The target is ribonuclease M5 from Eubacteriales Family XIII. Incertae Sedis.

Target sequence: MVKAEANKAVDKLHIREAIVVEGRDDVDAVSKACDALIIATHGFGITGDTWALIEKAYDELGIIIMTDPDYSGEEIRRRLTAKFPNALHAYMPRSEAIRAGDIGVENAAPEAIRMALSKVHGISESSGRAAITMADLTELKLVGYVGSSTLRESVGAELGIGCGNGKAFLRKLNGFGISRADLEQVVTHL

Starting minibinder sequence: MEGLSPAMRRLARRLIREMRRAIRAAGGKRRSILEYALREFRFFADNGRATLRTVRFYRRLAAD

Computed backbone of the complex, before any changes:
Amino acid sequence: MVKAEANKAVDKLHIREAIVVEGRDDVDAVSKACDALIIATHGFGITGDTWALIEKAYDELGIIIMTDPDYSGEEIRRRLTAKFPNALHAYMPRSEAIRAGDIGVENAAPEAIRMALSKVHGISESSGRAAITMADLTELKLVGYVGSSTLRESVGAELGIGCGNGKAFLRKLNGFGISRADLEQVVTHL
Amino acid sequence: MEGLSPAMRRLARRLIREMRRAIRAAGGKRRSILEYALREFRFFADNGRATLRTVRFYRRLAAD
């Protein structure tokens, strides 16, 4: 778990890792929330120079990937993860990133950005065997019920793993090493 | 650089000079990366978003 140190009662969150975002508006929004090196991919077509800068940051500081909670942002996350398997992942809930129908990290309040950064996850090697099954999701009403999608959004926001359809959500739970017990506890206490 | 403290402005200007020297001394891929990094740092500095952590990272990059 990534922890911030406050310089005074309410100073900026200090983050060791570089934070990788999509664009310069995201850089501006994240910089208001925390003190960190922030690197923009500048959209989907990540250039060789941008890759090299991210690689340097990954080797020296580690990286946290915080892309928009939409299809394009998840594609960028996937590409970065393939090259940087030890990257940490922060997910901005869609509800915190929407403004007048527009979705992006730049729309989120500084507190929402700090909250997402406090819940970062790395890919778990212990997930070689799935700890959670689709049957578990059904039992917990995370799939197959009226309101399942809304429940997945709430649980995903609390766990800091984002959201998706039932299959995508299951992959995230197991990929980040979330235990059945922890999942059940979050569902029960919502 | 108008949003930076006087101390941070001095550090940013010094770093820019250091990066420009490193660029002049570099060739090939390293030069390309440093030129890109300088443009990215300039964006932070011009918008008042440069921090000590940002300066330290780019200074180390330039020193490699």

Every structure and binding outcome here is a computed prediction, not a measurement.

The first variant, L61I, is flagged as making little difference to predicted affinity. Leu61, in the binder's third helix, rests against the target's Lys56, whereas isoleucine only grazes that lysine and nearby Leu53. Rearranging the same hydrophobic atoms loosens the contact at no apparent cost. The starting design remains the baseline, the best design so far against which each variant is judged.

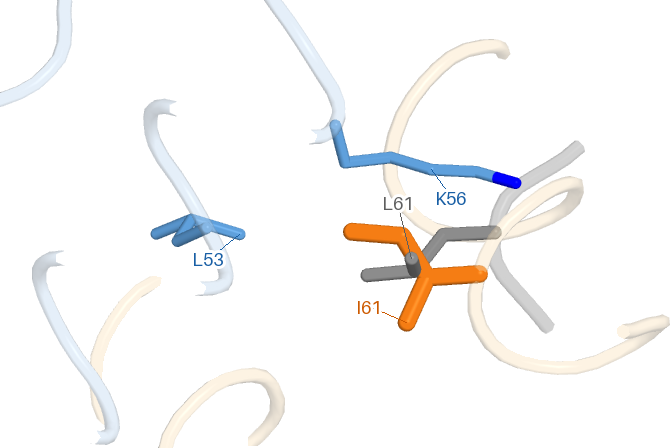
L61I, with the old side chain in gray, the new one in orange, and the target's Leu53 and Lys56 in blue. These views use one predicted model apiece and draw its polar contacts as dashes; the discussion ignores those that don't recur across predictions.

E40R yields a binder predicted to grip the target less firmly than the baseline does. Glu40, in the binder's second helix, forms a salt bridge with the target's Arg24 and both touches and hydrogen-bonds to its His42. The arginine variant cannot be placed on the target with confidence. A likely reason is that it removes the acidic partner of Arg24 and offers another positive charge instead. Glu40 stays.

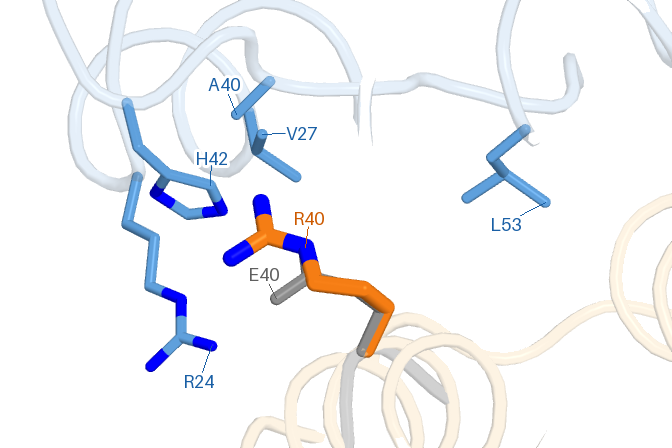
E40R laid onto the baseline's pose, with target residues including Arg24 and His42.

With F57M, the binder is expected to bind less tightly. Phe57 projects from the binder's third helix into a patch formed by the target's Leu37, Leu53, Lys56 and Ala57. Methionine is also hydrophobic, but the variant has no reliable binding pose and is set aside. A slim, flexible chain probably cannot cover this surface the way a broad, rigid ring does.

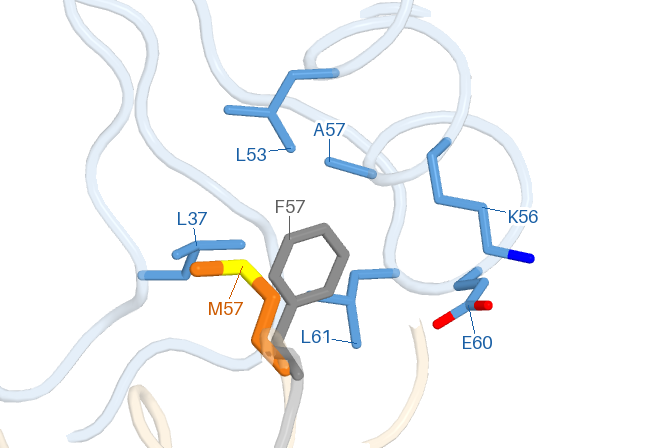
F57M laid onto the baseline's pose, near the target's Leu37, Leu53, Lys56 and Ala57.

R39E registers as a possible neutral change, with predicted affinity about the same. Position 39, on the binder's second helix, only brushes the target's Arg24, whether it holds arginine or glutamate. An acid near that positive charge might look attractive, but no salt bridge forms, which may be why the reversal matters so little. The baseline is unchanged.

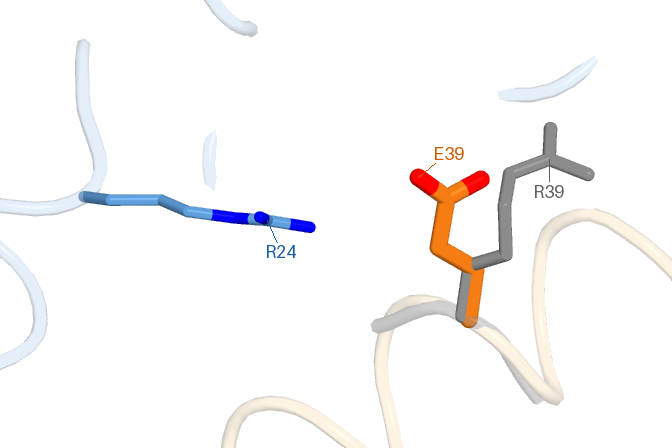
R39E beside the target's Arg24.

F57R gives a binder whose modelled hold on the target is weaker than the baseline's. The phenylalanine's contacts with the target's Leu37, Leu53, Lys56 and Ala57 give way to an uncertain pose. Arginine has a long hydrocarbon stem, but its charged tip is costly to shield from water and is presumably a poor match for this largely nonpolar patch. The binder keeps Phe57.

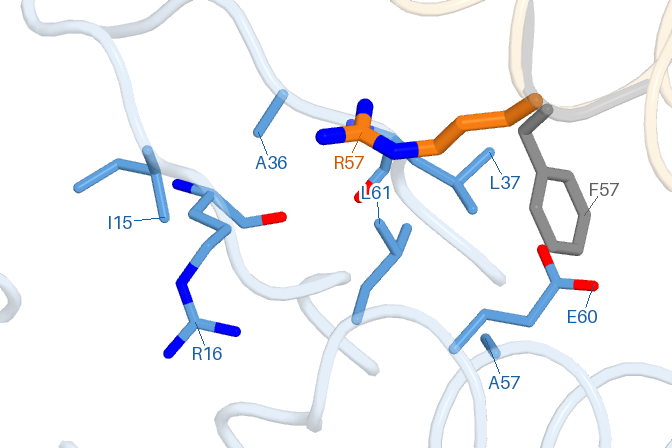
F57R laid onto the baseline's pose, with target residues including Leu37, Ala57, Glu60 and Leu61.

With F43W, binding is expected to be much tighter. Phe43, in the binder's second helix, lies against the target's Arg24 and Val27, and tryptophan keeps the same partners. The gain therefore seems to come from making better use of an existing contact: the larger indole ring can cover more of a valine and offers a broader face to an arginine. F43W joins the baseline.

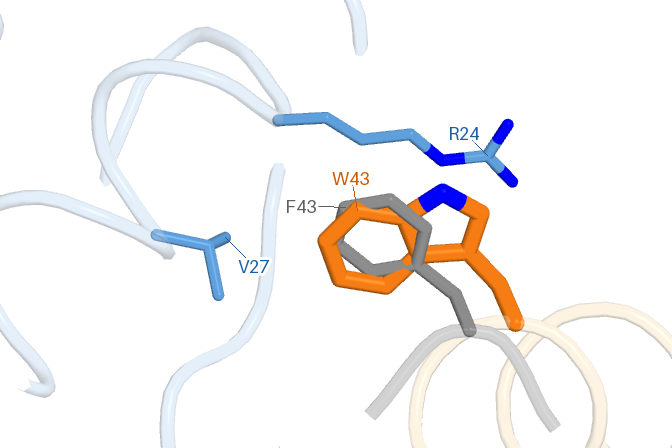
F43W with the target's Arg24 and Val27.

L61V is flagged for a gain in predicted affinity. Where the binder's leucine leaned on the target's Lys56, valine meets both Lys56 and Leu53. Elsewhere, binder Ile33 picks up target Asp49, and binder Phe57 reaches target Ile39. Isoleucine also branches close to the backbone and brought no benefit, so valine's smaller size may be what lets the surfaces settle together. The baseline now carries F43W/L61V.

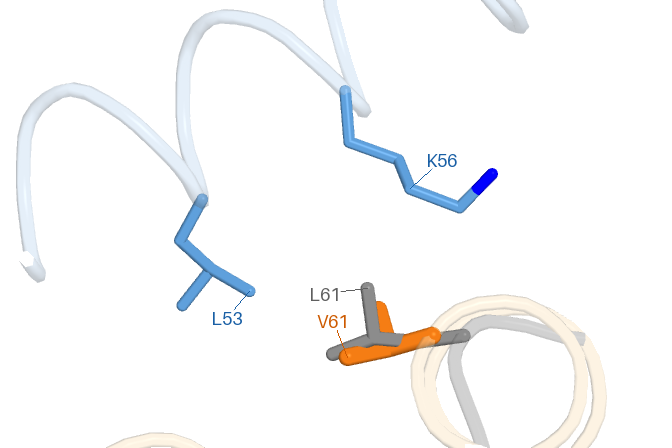
L61V with the target's Leu53 and Lys56.

F44H produces a binder predicted to hold the target less firmly than this baseline. Phe44, in the binder's second helix, touches the target's Val27. Histidine gives up that contact and hydrogen-bonds to the backbone of target Ile38, while the binder's Arg49 settles against target Val27 and Ser31. The binder's Ile33, Arg53 and Phe57 also lose their respective contacts with target Asp49, Asp35 and Ile39. The new hydrogen bond apparently does not repay the lost packing, and this variant is dropped.

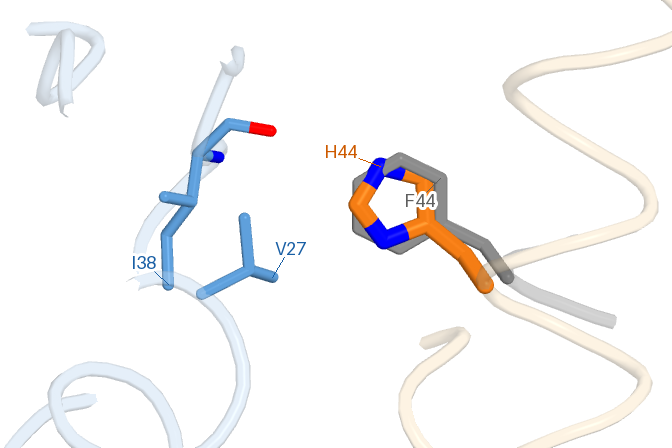
F44H with the target's Val27 and Ile38.

With F57S, the binder is expected to bind far less tightly. In the baseline, its Phe57 ring spans the target's Leu37, Ile39, Leu53, Lys56 and Ala57. With serine, no dependable pose emerges. Such a small, polar side chain would likely leave most of the patch uncovered, so Phe57 is retained.

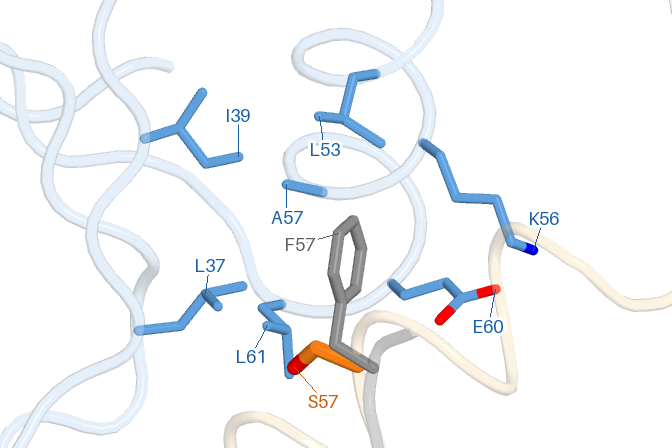
F57S amid target residues including Leu37, Ile39, Leu53, Lys56 and Ala57.

F57M, now on the F43W/L61V baseline, is flagged for a large loss of predicted affinity. Taking the ring away from the patch around the target's Leu37 and Leu53 again leaves the binder without a convincing placement. The gains at binder positions 43 and 61 evidently cannot stand in for this aromatic contact, and the mutation is not kept.

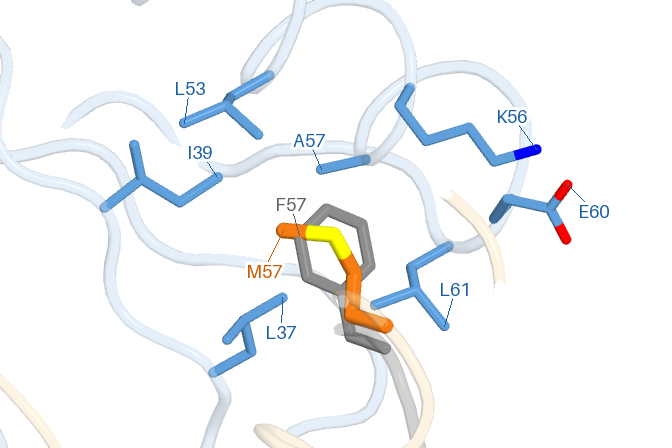
F57M with target residues including Leu37, Ile39, Leu53 and Ala57.

E40L yields a binder with a much weaker predicted grip than the baseline. Leucine is roughly the size of glutamate, but it can form neither the salt bridge to target Arg24 nor the hydrogen bond to target His42, and the pose becomes uncertain. Filling the space seems insufficient at this polar site. The baseline keeps its glutamate.

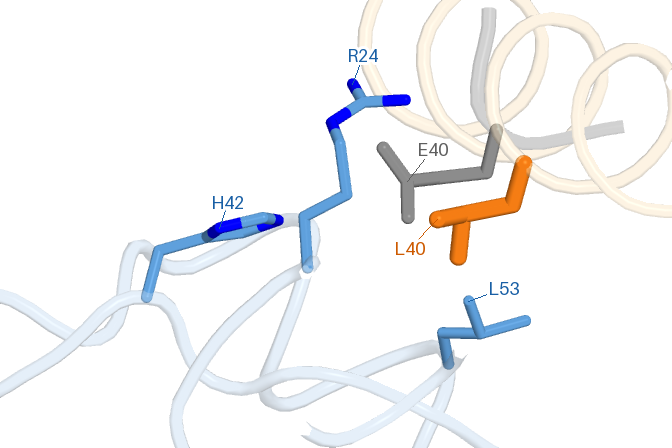
E40L with the target's Arg24, His42 and Leu53.

With E40Q, binding is expected to be far weaker. Glutamine preserves glutamate's shape and could in principle still hydrogen-bond to target His42, yet this variant also lacks a trustworthy pose. Together with the arginine and leucine results, that points to the negative charge, and its pairing with target Arg24, as the feature that matters. Glu40 stays in the binder.

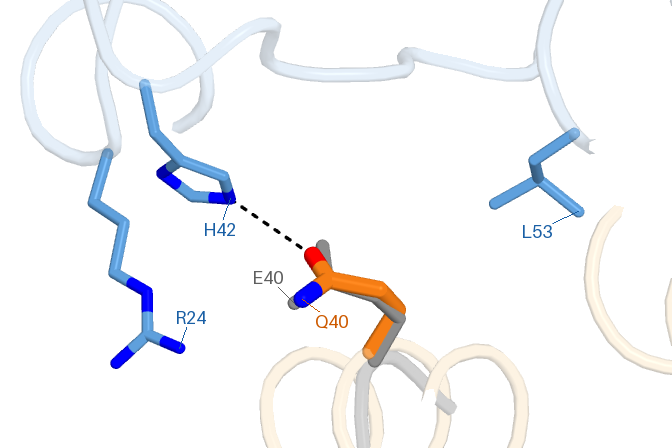
E40Q with the target's Arg24, His42 and Leu53.

Y36I draws a flag for a steep drop in predicted affinity. Tyr36, on the binder's second helix, lies across the target's Asp49, Thr50 and Leu53 and hydrogen-bonds to Thr50. The isoleucine variant cannot be positioned reliably and is discarded. This part of the target mixes polar and nonpolar groups, so it plausibly suits a flat ring with a polar group better than a branched hydrocarbon.

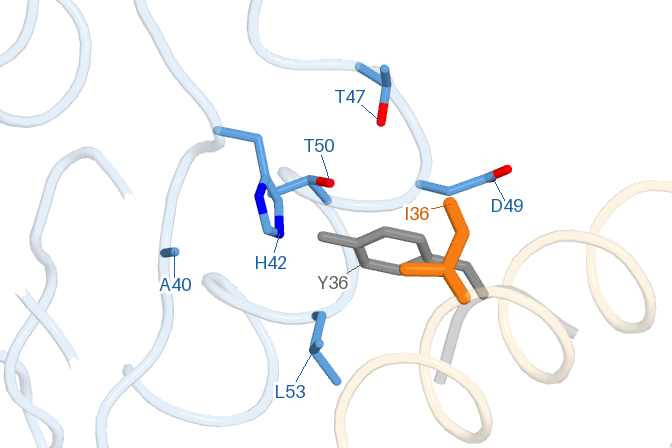
Y36I with target residues including His42, Asp49, Thr50 and Leu53.

R49I makes a binder that is predicted to grip more firmly than the baseline. Arg49, in the loop between the binder's second and third helices, forms a salt bridge with target Asp28 and a hydrogen bond with target Ser31. Isoleucine gives up both and simply nestles against Ser31. Exposed polar interactions compete with water and require a flexible side chain to hold still, so a compact hydrophobic contact may be the better bargain here. The baseline becomes F43W/R49I/L61V.

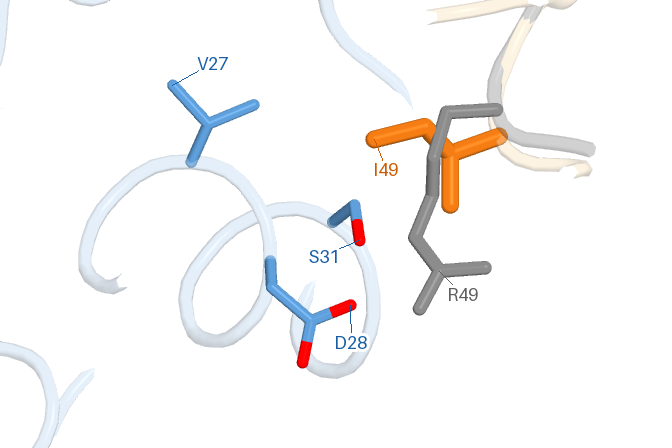
R49I with the target's Val27, Asp28 and Ser31.

With F57M on this new baseline, the binder is expected to bind much less tightly. Its Phe57 still sits among the target's Leu37, Leu53, Lys56 and Ala57, and methionine once more leaves the pose unresolved. The same direction of change across different backgrounds suggests that the patch needs the ring's shape as well as its hydrophobicity. The baseline stands.

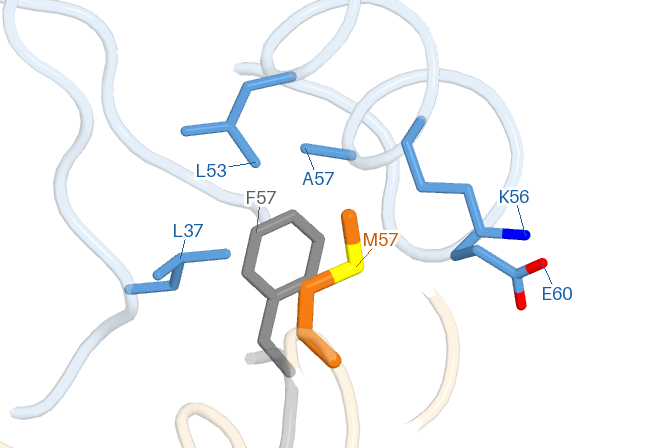
F57M with the target's Leu37, Leu53, Lys56, Ala57 and Glu60.

Y36K is flagged for a large fall in computed affinity. The binder's tyrosine here touches target His42, Asp49, Thr50 and Leu53. Lysine retains only the contact with Asp49, without forming a salt bridge, and the hydrogen bond to Thr50 disappears. Target Leu53 also parts from binder Phe57 and Tyr58 and meets binder Ala37 instead. A positive charge near an aspartate appears to be no substitute for the ring and its hydrogen bond, so Tyr36 remains.

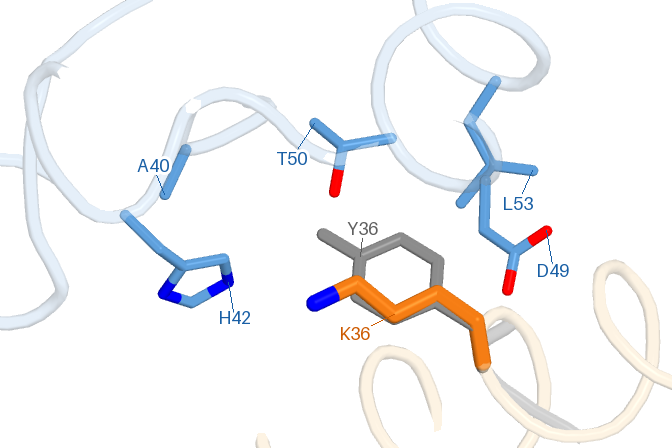
Y36K with the target's Ala40, His42, Asp49, Thr50 and Leu53.

Y36H yields a binder modelled to grip about as firmly as the baseline. Histidine covers less of the target than tyrosine, but it still lies against Asp49 and Leu53 and keeps the hydrogen bond to Thr50. Target Leu53 trades binder Phe57 and Tyr58 for Ala37, just as it did with lysine, so that shift is unlikely to explain the lysine result. A ring that can hydrogen-bond looks like the shared requirement. With no clear gain, the baseline keeps tyrosine.

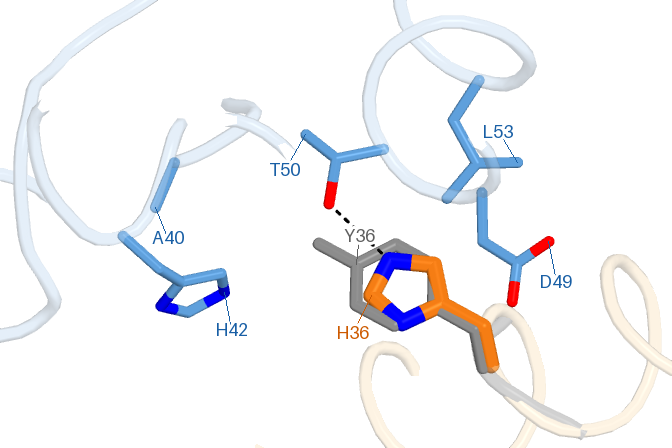
Y36H with the target's Ala40, His42, Asp49, Thr50 and Leu53.

With F44H on the F43W/R49I/L61V baseline, the binder is expected to bind more tightly. This time histidine keeps phenylalanine's contact with target Val27 while adding the hydrogen bond to the backbone of target Ile38. Binder Thr51 gains a hydrogen bond to target Asp35, although binder Ile33 and Val61 lose touch with target Asp49 and Leu53, respectively.

Only R49I separates this background from the one in which F44H lowered predicted affinity. There, the binder's Arg49 moved onto target Val27 as His44 left it, so replacing the arginine may allow histidine to pack and hydrogen-bond at once. F44H is carried forward.

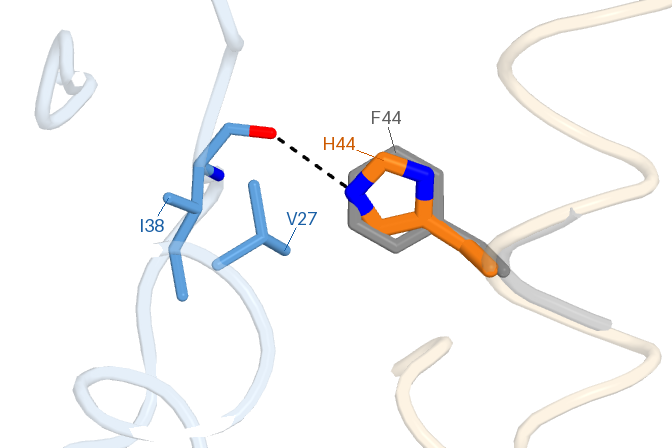
F44H beside the target's Val27 and Ile38.

The best design overall is F43W/F44H/R49I/L61V, which has a confidently modelled interface and ranks far above the start in predicted binding.

Final sequence: MEGLSPAMRRLARRLIREMRRAIRAAGGKRRSILEYALREFRWHADNGIATLRTVRFYRRVAAD

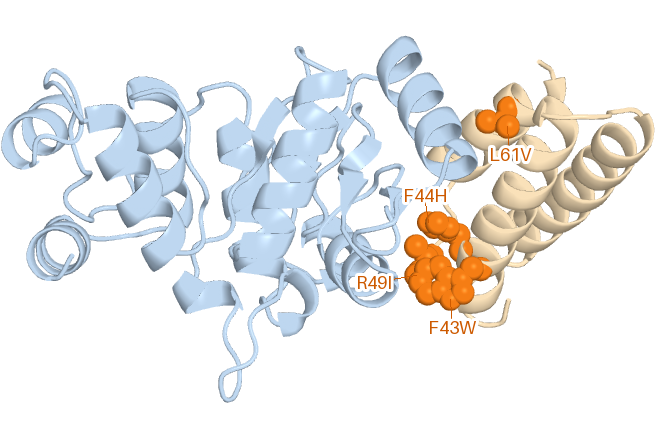
The whole final complex, with the target in pale blue, the binder in pale orange and the side chains that differ from the start as orange spheres.

For this target, the predictions favor a binder anchored at positions 36, 40 and 57. Position 36 wants a ring that can hydrogen-bond to target Thr50: tyrosine or histidine serves, while isoleucine and lysine do not. Position 40 wants a negatively charged glutamate facing target Arg24 and His42, and even glutamine falls far short. Position 57 wants phenylalanine on the patch around target Leu37 and Leu53, with methionine, arginine and serine all best avoided.

Around those anchors, the predictions favor tryptophan at binder position 43 against target Arg24 and Val27, a small valine at 61 beside target Lys56, and isoleucine over arginine at 49 near target Ser31. Histidine at binder position 44 adds a hydrogen bond to the target's backbone, but it is favored alongside Ile49 and disfavored alongside Arg49, so those two positions are best chosen together.